# Antibody substitutions against a MerR-type helix-turn-helix protein

The target is an HTH merR-type domain-containing protein from Aureispira, or possibly one domain of it.

Target sequence: MSTLHQLAIGLSVSEKTLHAWNKSFKLTPTLNVEGHLVYTPSEKDLLLQIHHLIKERGFTIAGAKKELKKGPLDEKKKETIQKWREIQQFLVQLKDSID

Starting antibody Fv: VH: QVQLVQSGAEVKKPGSSVKVSCKASGGDSDIIVASWVRQAPGQGLEWMGGINTEADNINYAQKFQGRVTITADESSAYMELSSLRSEDTAVYYCATIDSDSDLFDMGYWGQGTLVTVSS VL: DIQMTQSPSTLSASVGDRVTITCRASQNIDDELAWYQQKPGKAPNLLIYKATSLQTGVPSRFSGSGSGTEFTLTISSLQPDDLATYYCQQEYRGLTFGQGTKVEVK

Modelled complex:
Amino acid sequence: MSTLHQLAIGLSVSEKTLHAWNKSFKLTPTLNVEGHLVYTPSEKDLLLQIHHLIKERGFTIAGAKKELKKGPLDEKKKETIQKWREIQQFLVQLKDSID
Amino acid sequence: QVQLVQSGAEVKKPGSSVKVSCKASGGDSDIIVASWVRQAPGQGLEWMGGINTEADNINYAQKFQGRVTITADESSAYMELSSLRSEDTAVYYCATIDSDSDLFDMGYWGQGTLVTVSS
Amino acid sequence: DIQMTQSPSTLSASVGDRVTITCRASQNIDDELAWYQQKPGKAPNLLIYKATSLQTGVPSRFSGSGSGTEFTLTISSLQPDDLATYYCQQEYRGLTFGQGTKVEVK
């Protein structure tokens, strides 16, 4: 489970962007015991795909929705996205340990 | 109803830059999404780029990448085009889209700004 | 980039004629297409969104059809106020316009 804050940092987008994507792509993250919004692993995978389509491939939100209905990204793209996510999560954990 | 008012016509020399402004007024006049479209004399419409100020998202058409800069404040949007050529002579429009929707239909348009690039 | 090709480039018609304009996308854009009307010296007006949905205030003689790669704008009975240039725009990836169709009096 990752918080909305952690994913915003990991994807280099604002929290406003993630809230907009939650609405547009009908994601329903839940509150943890500390009151922070958290995403399931499948929701994180979807957000990585959304980020790739919109920020890297230039899809509109409407186009990205249609593209996602065609099926998940291929395995090489998922592996690349996952590697970047792992680096970003390390940076978030490092920031939290310094505080 | 939102009205979009653009800055006045400009005459520029090749190699210079132009900055066109677009101000929203009337109704709820905050600009959340702004799009810039140009039209050369006798030619069709050409999308240049757009900005969503709530999502901090800016997208440029590939043809203009590196020459165009789009910015916005609460009630205004701005488009700056650098390294002007005679081919950049056109009417430049701003348009806005309702950001509450995933639709990109440009329902509100400014009056247009003629930019003439000549020696 | 997704290319949009309109046909015809120019169309001569009389008041009362049925007018049909086509737009072809270089790849499947599903229903993410809008139609705009532009009169000389004016900014464009939105007519149709999502290929078939009529914008508020647009007369019912205008209709849109199609999906995927082929789209049609139809004016069932041309009026003097409809003499303009018409543009399609895809909204799937980027925001590419067609080159336009000018409707003229015969």

The site includes a helical stretch from Lys16 to Ser24 and a lysine-rich region from Ile54 to Lys70, where a loop from Gly58 to Thr60 joins two helices. Binder residues carry H: or L: for the heavy or light chain, numbered sequentially along each; unprefixed residues belong to the target.

All structures and binding changes here are computed, not measured. Each variant is built on and compared with the reference, the best design so far.

## L:G94L

Problem. In CDR-L3, L:Gly94 hydrogen-bonds to Gly58, backbone to backbone. Assess whether leucine here damages binding.

Solution. It doesn't; predicted binding improves, and this variant becomes the reference. Leucine keeps the bond and packs against Gly58, probably covering surface that glycine leaves bare. Hydrogen bonds also appear from H:Asp56 to Ser14 and from L:Arg93 to the Arg57 backbone.

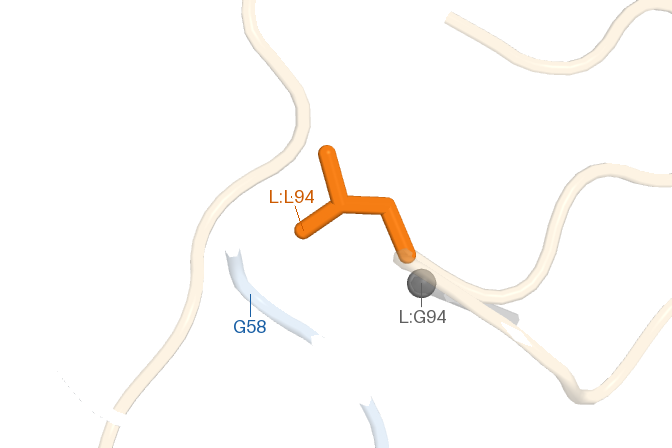
L:G94L beside Gly58, with the old side chain gray, the new one orange and target residues blue. Here and below, any dashes link polar atoms that lie close in one sampled model; only those that persist from model to model count as bonds in the text.

## H:S99P

Problem. H:Ser99, in CDR-H3, has no lasting target contact. Does proline reduce affinity?

Solution. Yes, predicted affinity decreases. Proline makes no steady contact either, but H:Asp102 loses a hydrogen bond to Ser24. The ring restricts the backbone and may hold the loop in a less suitable shape.

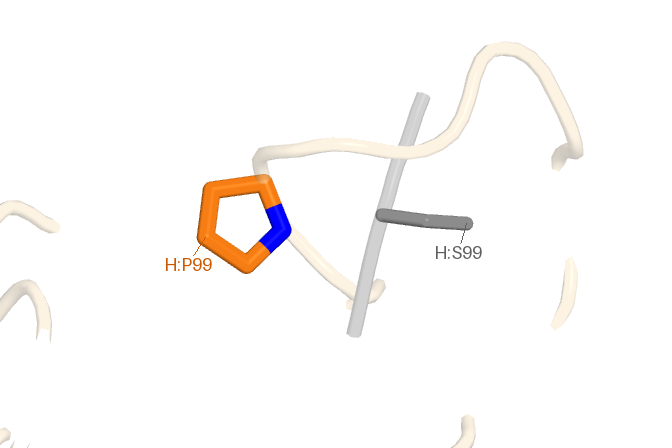
H:S99P, with the old binder overlaid on the new pose and no target residue close enough to draw.

## L:E91D

Problem. L:Glu91, in CDR-L3, hydrogen-bonds through its backbone to Thr60. Is the shorter aspartate harmful or helpful?

Solution. Very harmful, the prediction suggests. The backbone bond and the charge both remain. Elsewhere, H:Asp102 loses its bond to Ser24, while H:Glu54 gains packing on Ala20 and L:Tyr92 on Glu67. These shifts do not explain so large a penalty.

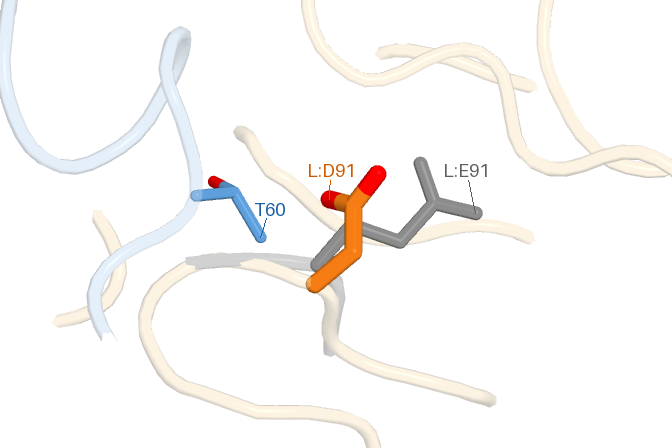
L:E91D beside Thr60.

## L:E32L

Problem. In CDR-L1, L:Glu32 packs against Ala62 and Lys66 and forms a salt bridge with the latter. Assess whether leucine damages binding.

Solution. It doesn't; computed binding improves, and L:E32L joins the reference. Leucine gives up the salt bridge but keeps the packing, and L:Lys50 no longer sits near the like-charged Lys66. A nonpolar side chain probably suits the alanine methyl and the lysine's hydrocarbon stem, while L:Asp30 and L:Asp31 still supply countercharge.

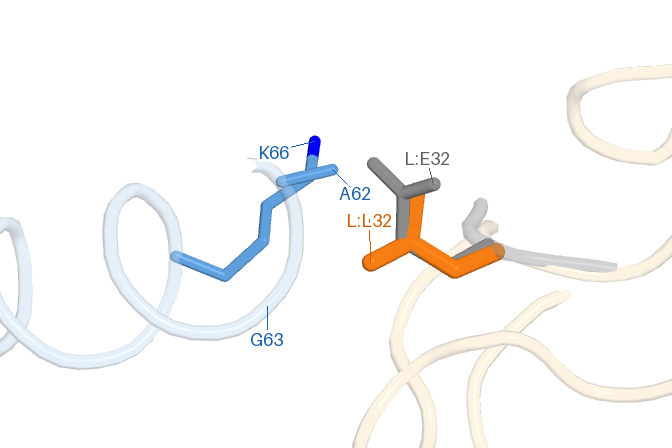
L:E32L beside Ala62, Gly63 and Lys66.

## H:T53L

Problem. The backbone of H:Thr53, in CDR-H2, hydrogen-bonds to Lys16. Does leucine reduce affinity?

Solution. No, predicted affinity seems steady, and the reference stands. Leucine keeps the bond and adds no contact, as is plausible for an interaction made by the main chain.

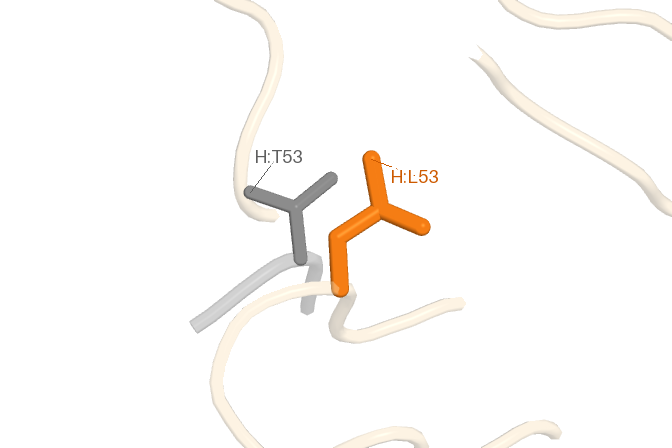
H:T53L, with no target residue near enough to draw.

## H:D102V

Problem. H:Asp102, in CDR-H3, packs on Ile61 and Ala62, shares a backbone hydrogen bond with Ala62 and forms a salt bridge with Lys65. Is valine harmful or helpful?

Solution. Harmful, by prediction. Valine only grazes Ala62 and Lys65, and H:Asn57 loses its bond to Lys55. The carboxylate probably anchors the loop here, something an uncharged valine cannot do.

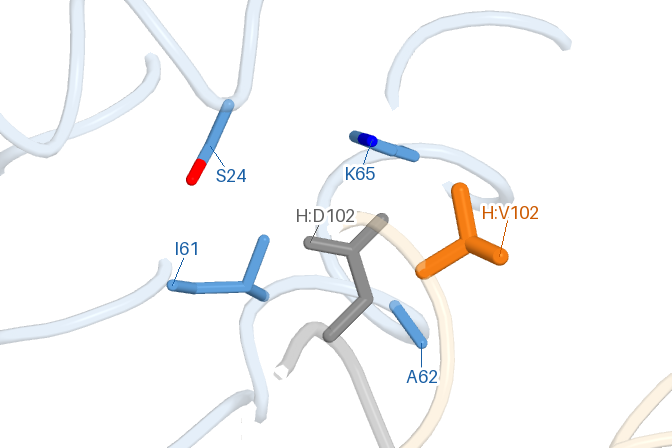
H:D102V with Ser24, Ile61, Ala62 and Lys65.

## L:L32V

Problem. L:Leu32 rests against Ala62 and Lys66. Assess whether the smaller valine damages binding.

Solution. It does; modelled binding suffers. Valine retains Lys66 but loses Ala62, which H:Leu103 now packs against. Being nonpolar is apparently not enough: the side chain also needs reach.

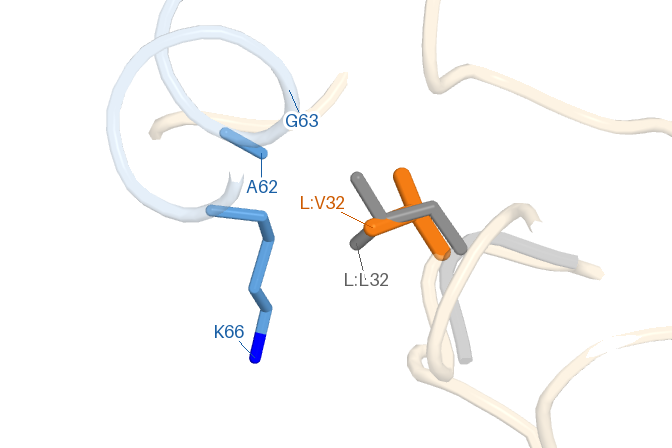
L:L32V beside Ala62, Gly63 and Lys66.

## L:D31N and L:R93P

Problem. L:Asp31 forms a salt bridge with Lys66, and L:Arg93 lies against Arg57, Gly58 and Phe59. Do asparagine and proline, respectively, together reduce affinity?

Solution. Yes, predicted affinity falls sharply. The complex cannot be placed reliably, so its contacts are unknown. Asparagine removes a charge and proline may distort CDR-L3, but their effects cannot be separated.

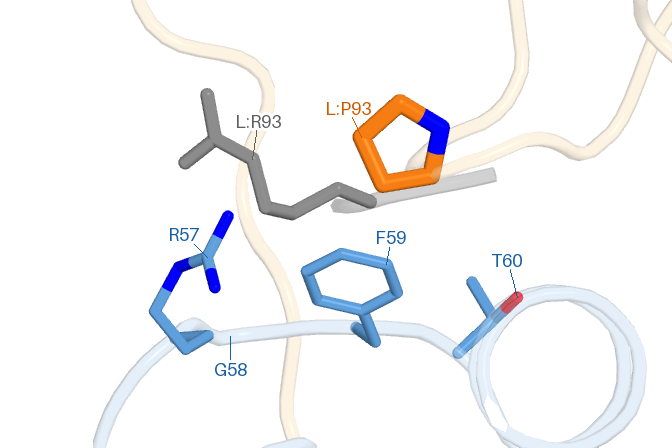
L:R93P with Arg57, Gly58, Phe59 and Thr60.

## L:Y92G and L:L94F

Problem. L:Tyr92 packs on Phe59, Gly63, Lys66 and Glu67, and hydrogen-bonds to Glu67 and, through its backbone, Thr60. L:Leu94 packs on and bonds to Gly58. Is pairing glycine at L:92 with phenylalanine at L:94 harmful or helpful?

Solution. Very harmful, according to the prediction. Glycine keeps only the Thr60 bonds. Phenylalanine packs on Arg57 and Gly58 but lacks the backbone bond. The L:Asp30 salt bridge to Lys66 and the H:Asn57 bond to Lys55 also vanish. Either substitution could contribute.

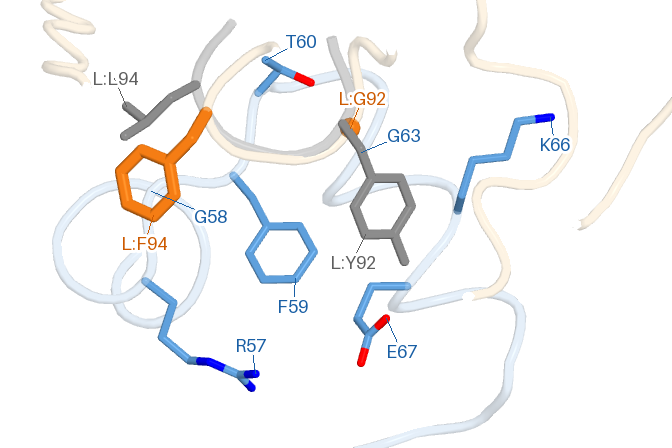
L:Y92G and L:L94F with Arg57 through Thr60, Gly63, Lys66 and Glu67.

## H:N57L

Problem. H:Asn57, in CDR-H2, hydrogen-bonds to Lys55. Assess whether leucine damages binding.

Solution. It doesn't; predicted binding is stable, and the reference keeps asparagine. Leucine packs against Ile54 and Lys55, which may offset the lost bond.

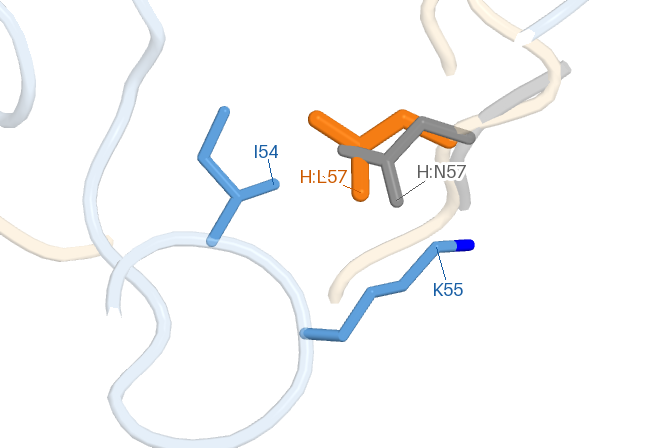
H:N57L beside Ile54 and Lys55.

## H:V33Y

Problem. H:Val33, in CDR-H1, makes no persistent target contact. Does tyrosine reduce affinity?

Solution. No, computed affinity is about level, and the substitution is not kept. The ring finds no steady partner on the target, so its added bulk seems to contribute little.

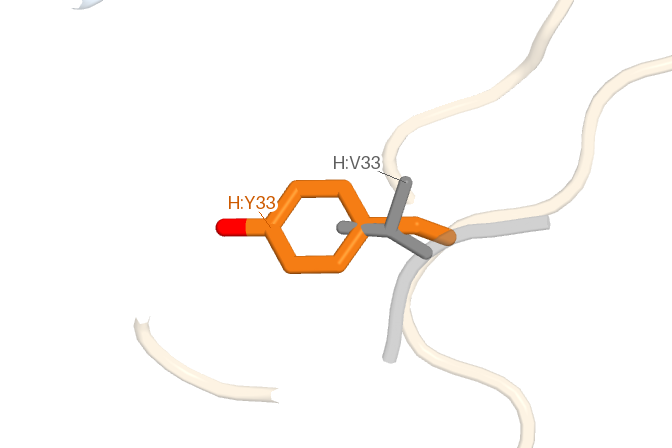
H:V33Y, with no target residue within drawing range.

## L:R93H

Problem. L:Arg93 stretches along Arg57, Gly58 and Phe59. Is histidine harmful or helpful?

Solution. Strongly harmful, as modelled. Histidine packs on Gly58 and Phe59 and hydrogen-bonds to the Arg57 backbone, but loses the packing on Arg57. H:Asn57 also loses its bond to Lys55. A short, rigid ring may follow this surface less well than a long, flexible chain.

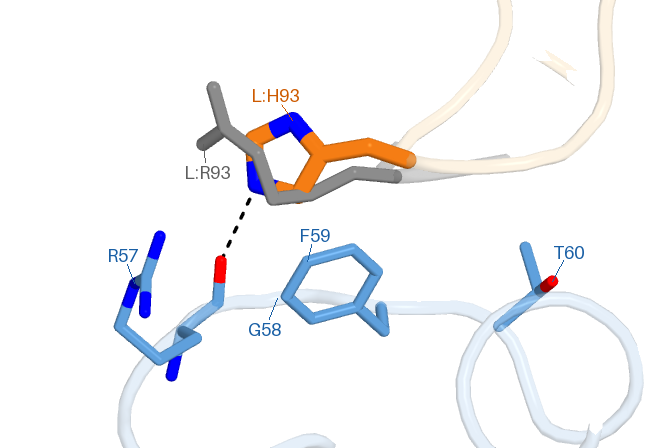
L:R93H with Arg57, Gly58, Phe59 and Thr60.

## L:R93S

Problem. L:Arg93 packs on Arg57 through Phe59, though it and Arg57 are both positive. Assess whether the small, neutral serine damages binding.

Solution. It does; predicted binding suffers. Serine hydrogen-bonds to the backbones of Arg57 and Gly58 but packs only on Phe59. Arginine's coverage seems worth more than these bonds. Size alone cannot explain why histidine costs more than serine.

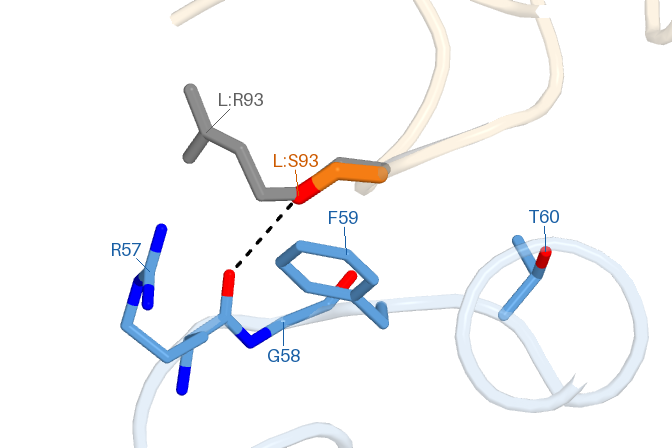
L:R93S beside Arg57, Gly58, Phe59 and Thr60.

## H:T53L and H:F104L

Problem. H:Thr53 bonds to Lys16 through its backbone, and H:Phe104, in CDR-H3, packs on Thr60. Does leucine at both positions reduce affinity?

Solution. No, predicted affinity increases, and both substitutions enter the reference. Both contacts persist, while H:Asp102 loses its backbone bond with Ala62. Since H:T53L alone is neutral, the gain probably comes from H:F104L, by itself or in combination. Leucine may fit Thr60 better, though the contacts do not show why.

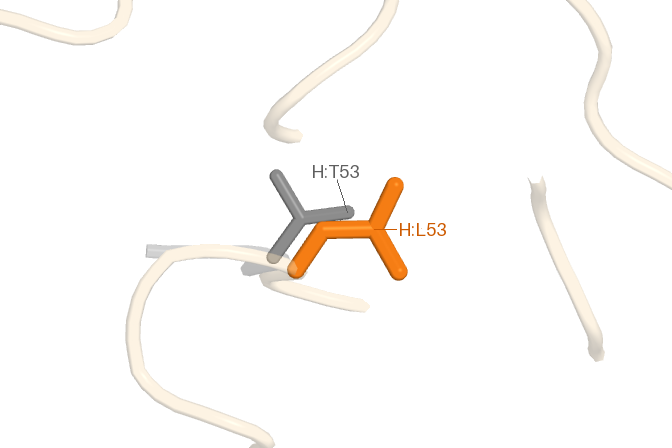
H:T53L, with no target residue close enough to be shown.

## L:Y92N

Problem. L:Tyr92 now packs on Phe59, Gly63 and Lys66, and hydrogen-bonds to Glu67, Lys70 and, by its backbone, Thr60. Is asparagine harmful or helpful?

Solution. Harmful, the computation suggests. Asparagine keeps only the Phe59 packing and the Thr60 bonds, and L:Asp30 loses its salt bridge to Lys66. It is probably too short to replace a ring that lies along the helix and carries a hydroxyl to distant partners.

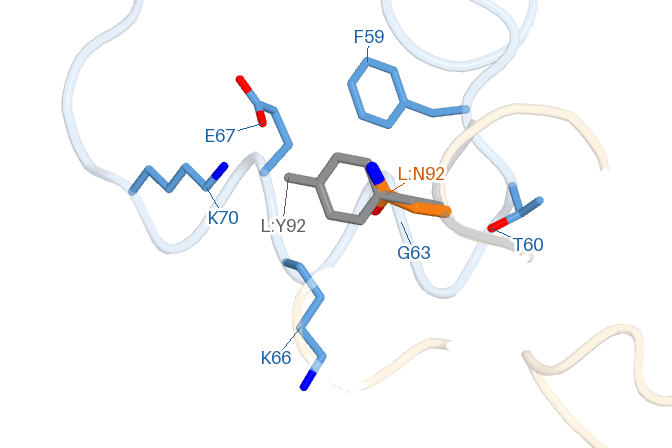
L:Y92N with Phe59, Thr60, Gly63, Lys66, Glu67 and Lys70.

## H:L103D and L:E91Y

Problem. H:Leu103, in CDR-H3, only brushes Ala62, and L:Glu91 bonds to Thr60 through its backbone. Assess whether aspartate at H:103 with tyrosine at L:91 damages binding.

Solution. It doesn't; predicted binding is stable, and neither is kept. Aspartate has no steady contact, while tyrosine retains the Thr60 bond and packs on Ala62. CDR-H2 also shifts, losing its bonds to Lys16 and Lys55. Opposing effects could cancel, but L:91 apparently need not be acidic in this pairing.

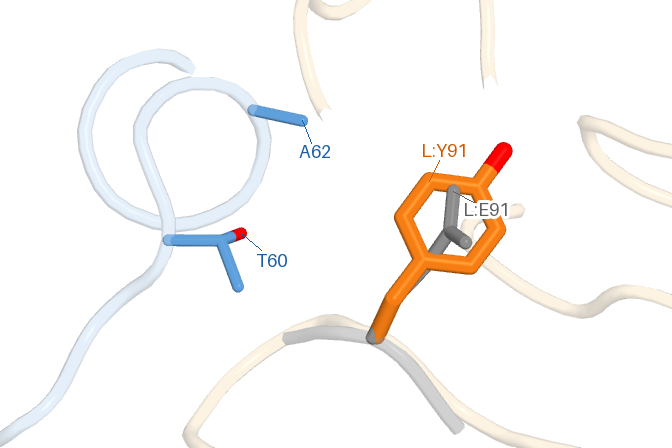
L:E91Y beside Thr60 and Ala62.

## L:L32T

Problem. L:Leu32 spans Ala62 and Lys66. Does the more polar threonine reduce affinity?

Solution. Yes, predicted affinity decreases. Like valine, threonine packs only on Lys66, and new Ala62 contacts from H:Asp102 and H:Leu103 do not compensate. Both short, beta-branched residues seem to lack the necessary reach.

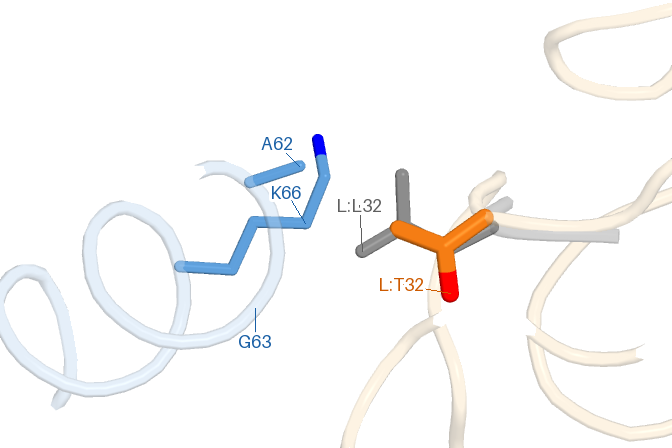
L:L32T with Ala62, Gly63 and Lys66.

## The resulting design

The best design carries L:G94L, L:E32L, H:T53L and H:F104L. It is predicted to bind far better than the start, with a confidently modelled interface.

Final sequence: VH: QVQLVQSGAEVKKPGSSVKVSCKASGGDSDIIVASWVRQAPGQGLEWMGGINLEADNINYAQKFQGRVTITADESSAYMELSSLRSEDTAVYYCATIDSDSDLLDMGYWGQGTLVTVSS VL: DIQMTQSPSTLSASVGDRVTITCRASQNIDDLLAWYQQKPGKAPNLLIYKATSLQTGVPSRFSGSGSGTEFTLTISSLQPDDLATYYCQQEYRLLTFGQGTKVEVK

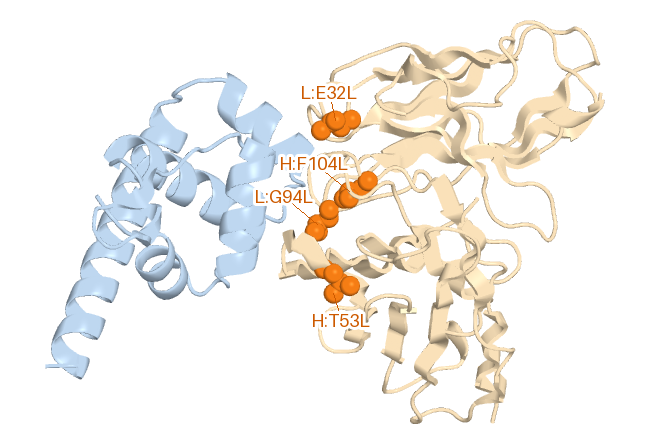
The whole final complex, with the target pale blue, the binder pale orange and side chains that differ from the start as orange spheres.

## What this target wants

The predictions favor a CDR-L3 fitted closely to the target's loop, with backbone bonds to Gly58 and Thr60. Side chains add coverage: tyrosine at L:92 reaching Glu67 and Lys70, arginine at L:93 along Arg57 through Phe59, and leucine at L:94 on Gly58.

On the adjoining helix, they favor leucine at L:32 across Ala62 and Lys66, and aspartate at H:102 paired with Lys65. L:Asp30 and L:Asp31 pair with Lys66, though neither is tested alone. Leucine at H:104 appears to suit Thr60, at least alongside H:Leu53. Positions H:33, H:53 and H:57 tolerate the substitutions tried without a gain of their own.

The predictions disfavor shorter side chains at L:32, L:92 and L:93, aspartate at L:91, valine at H:102 and proline at H:99.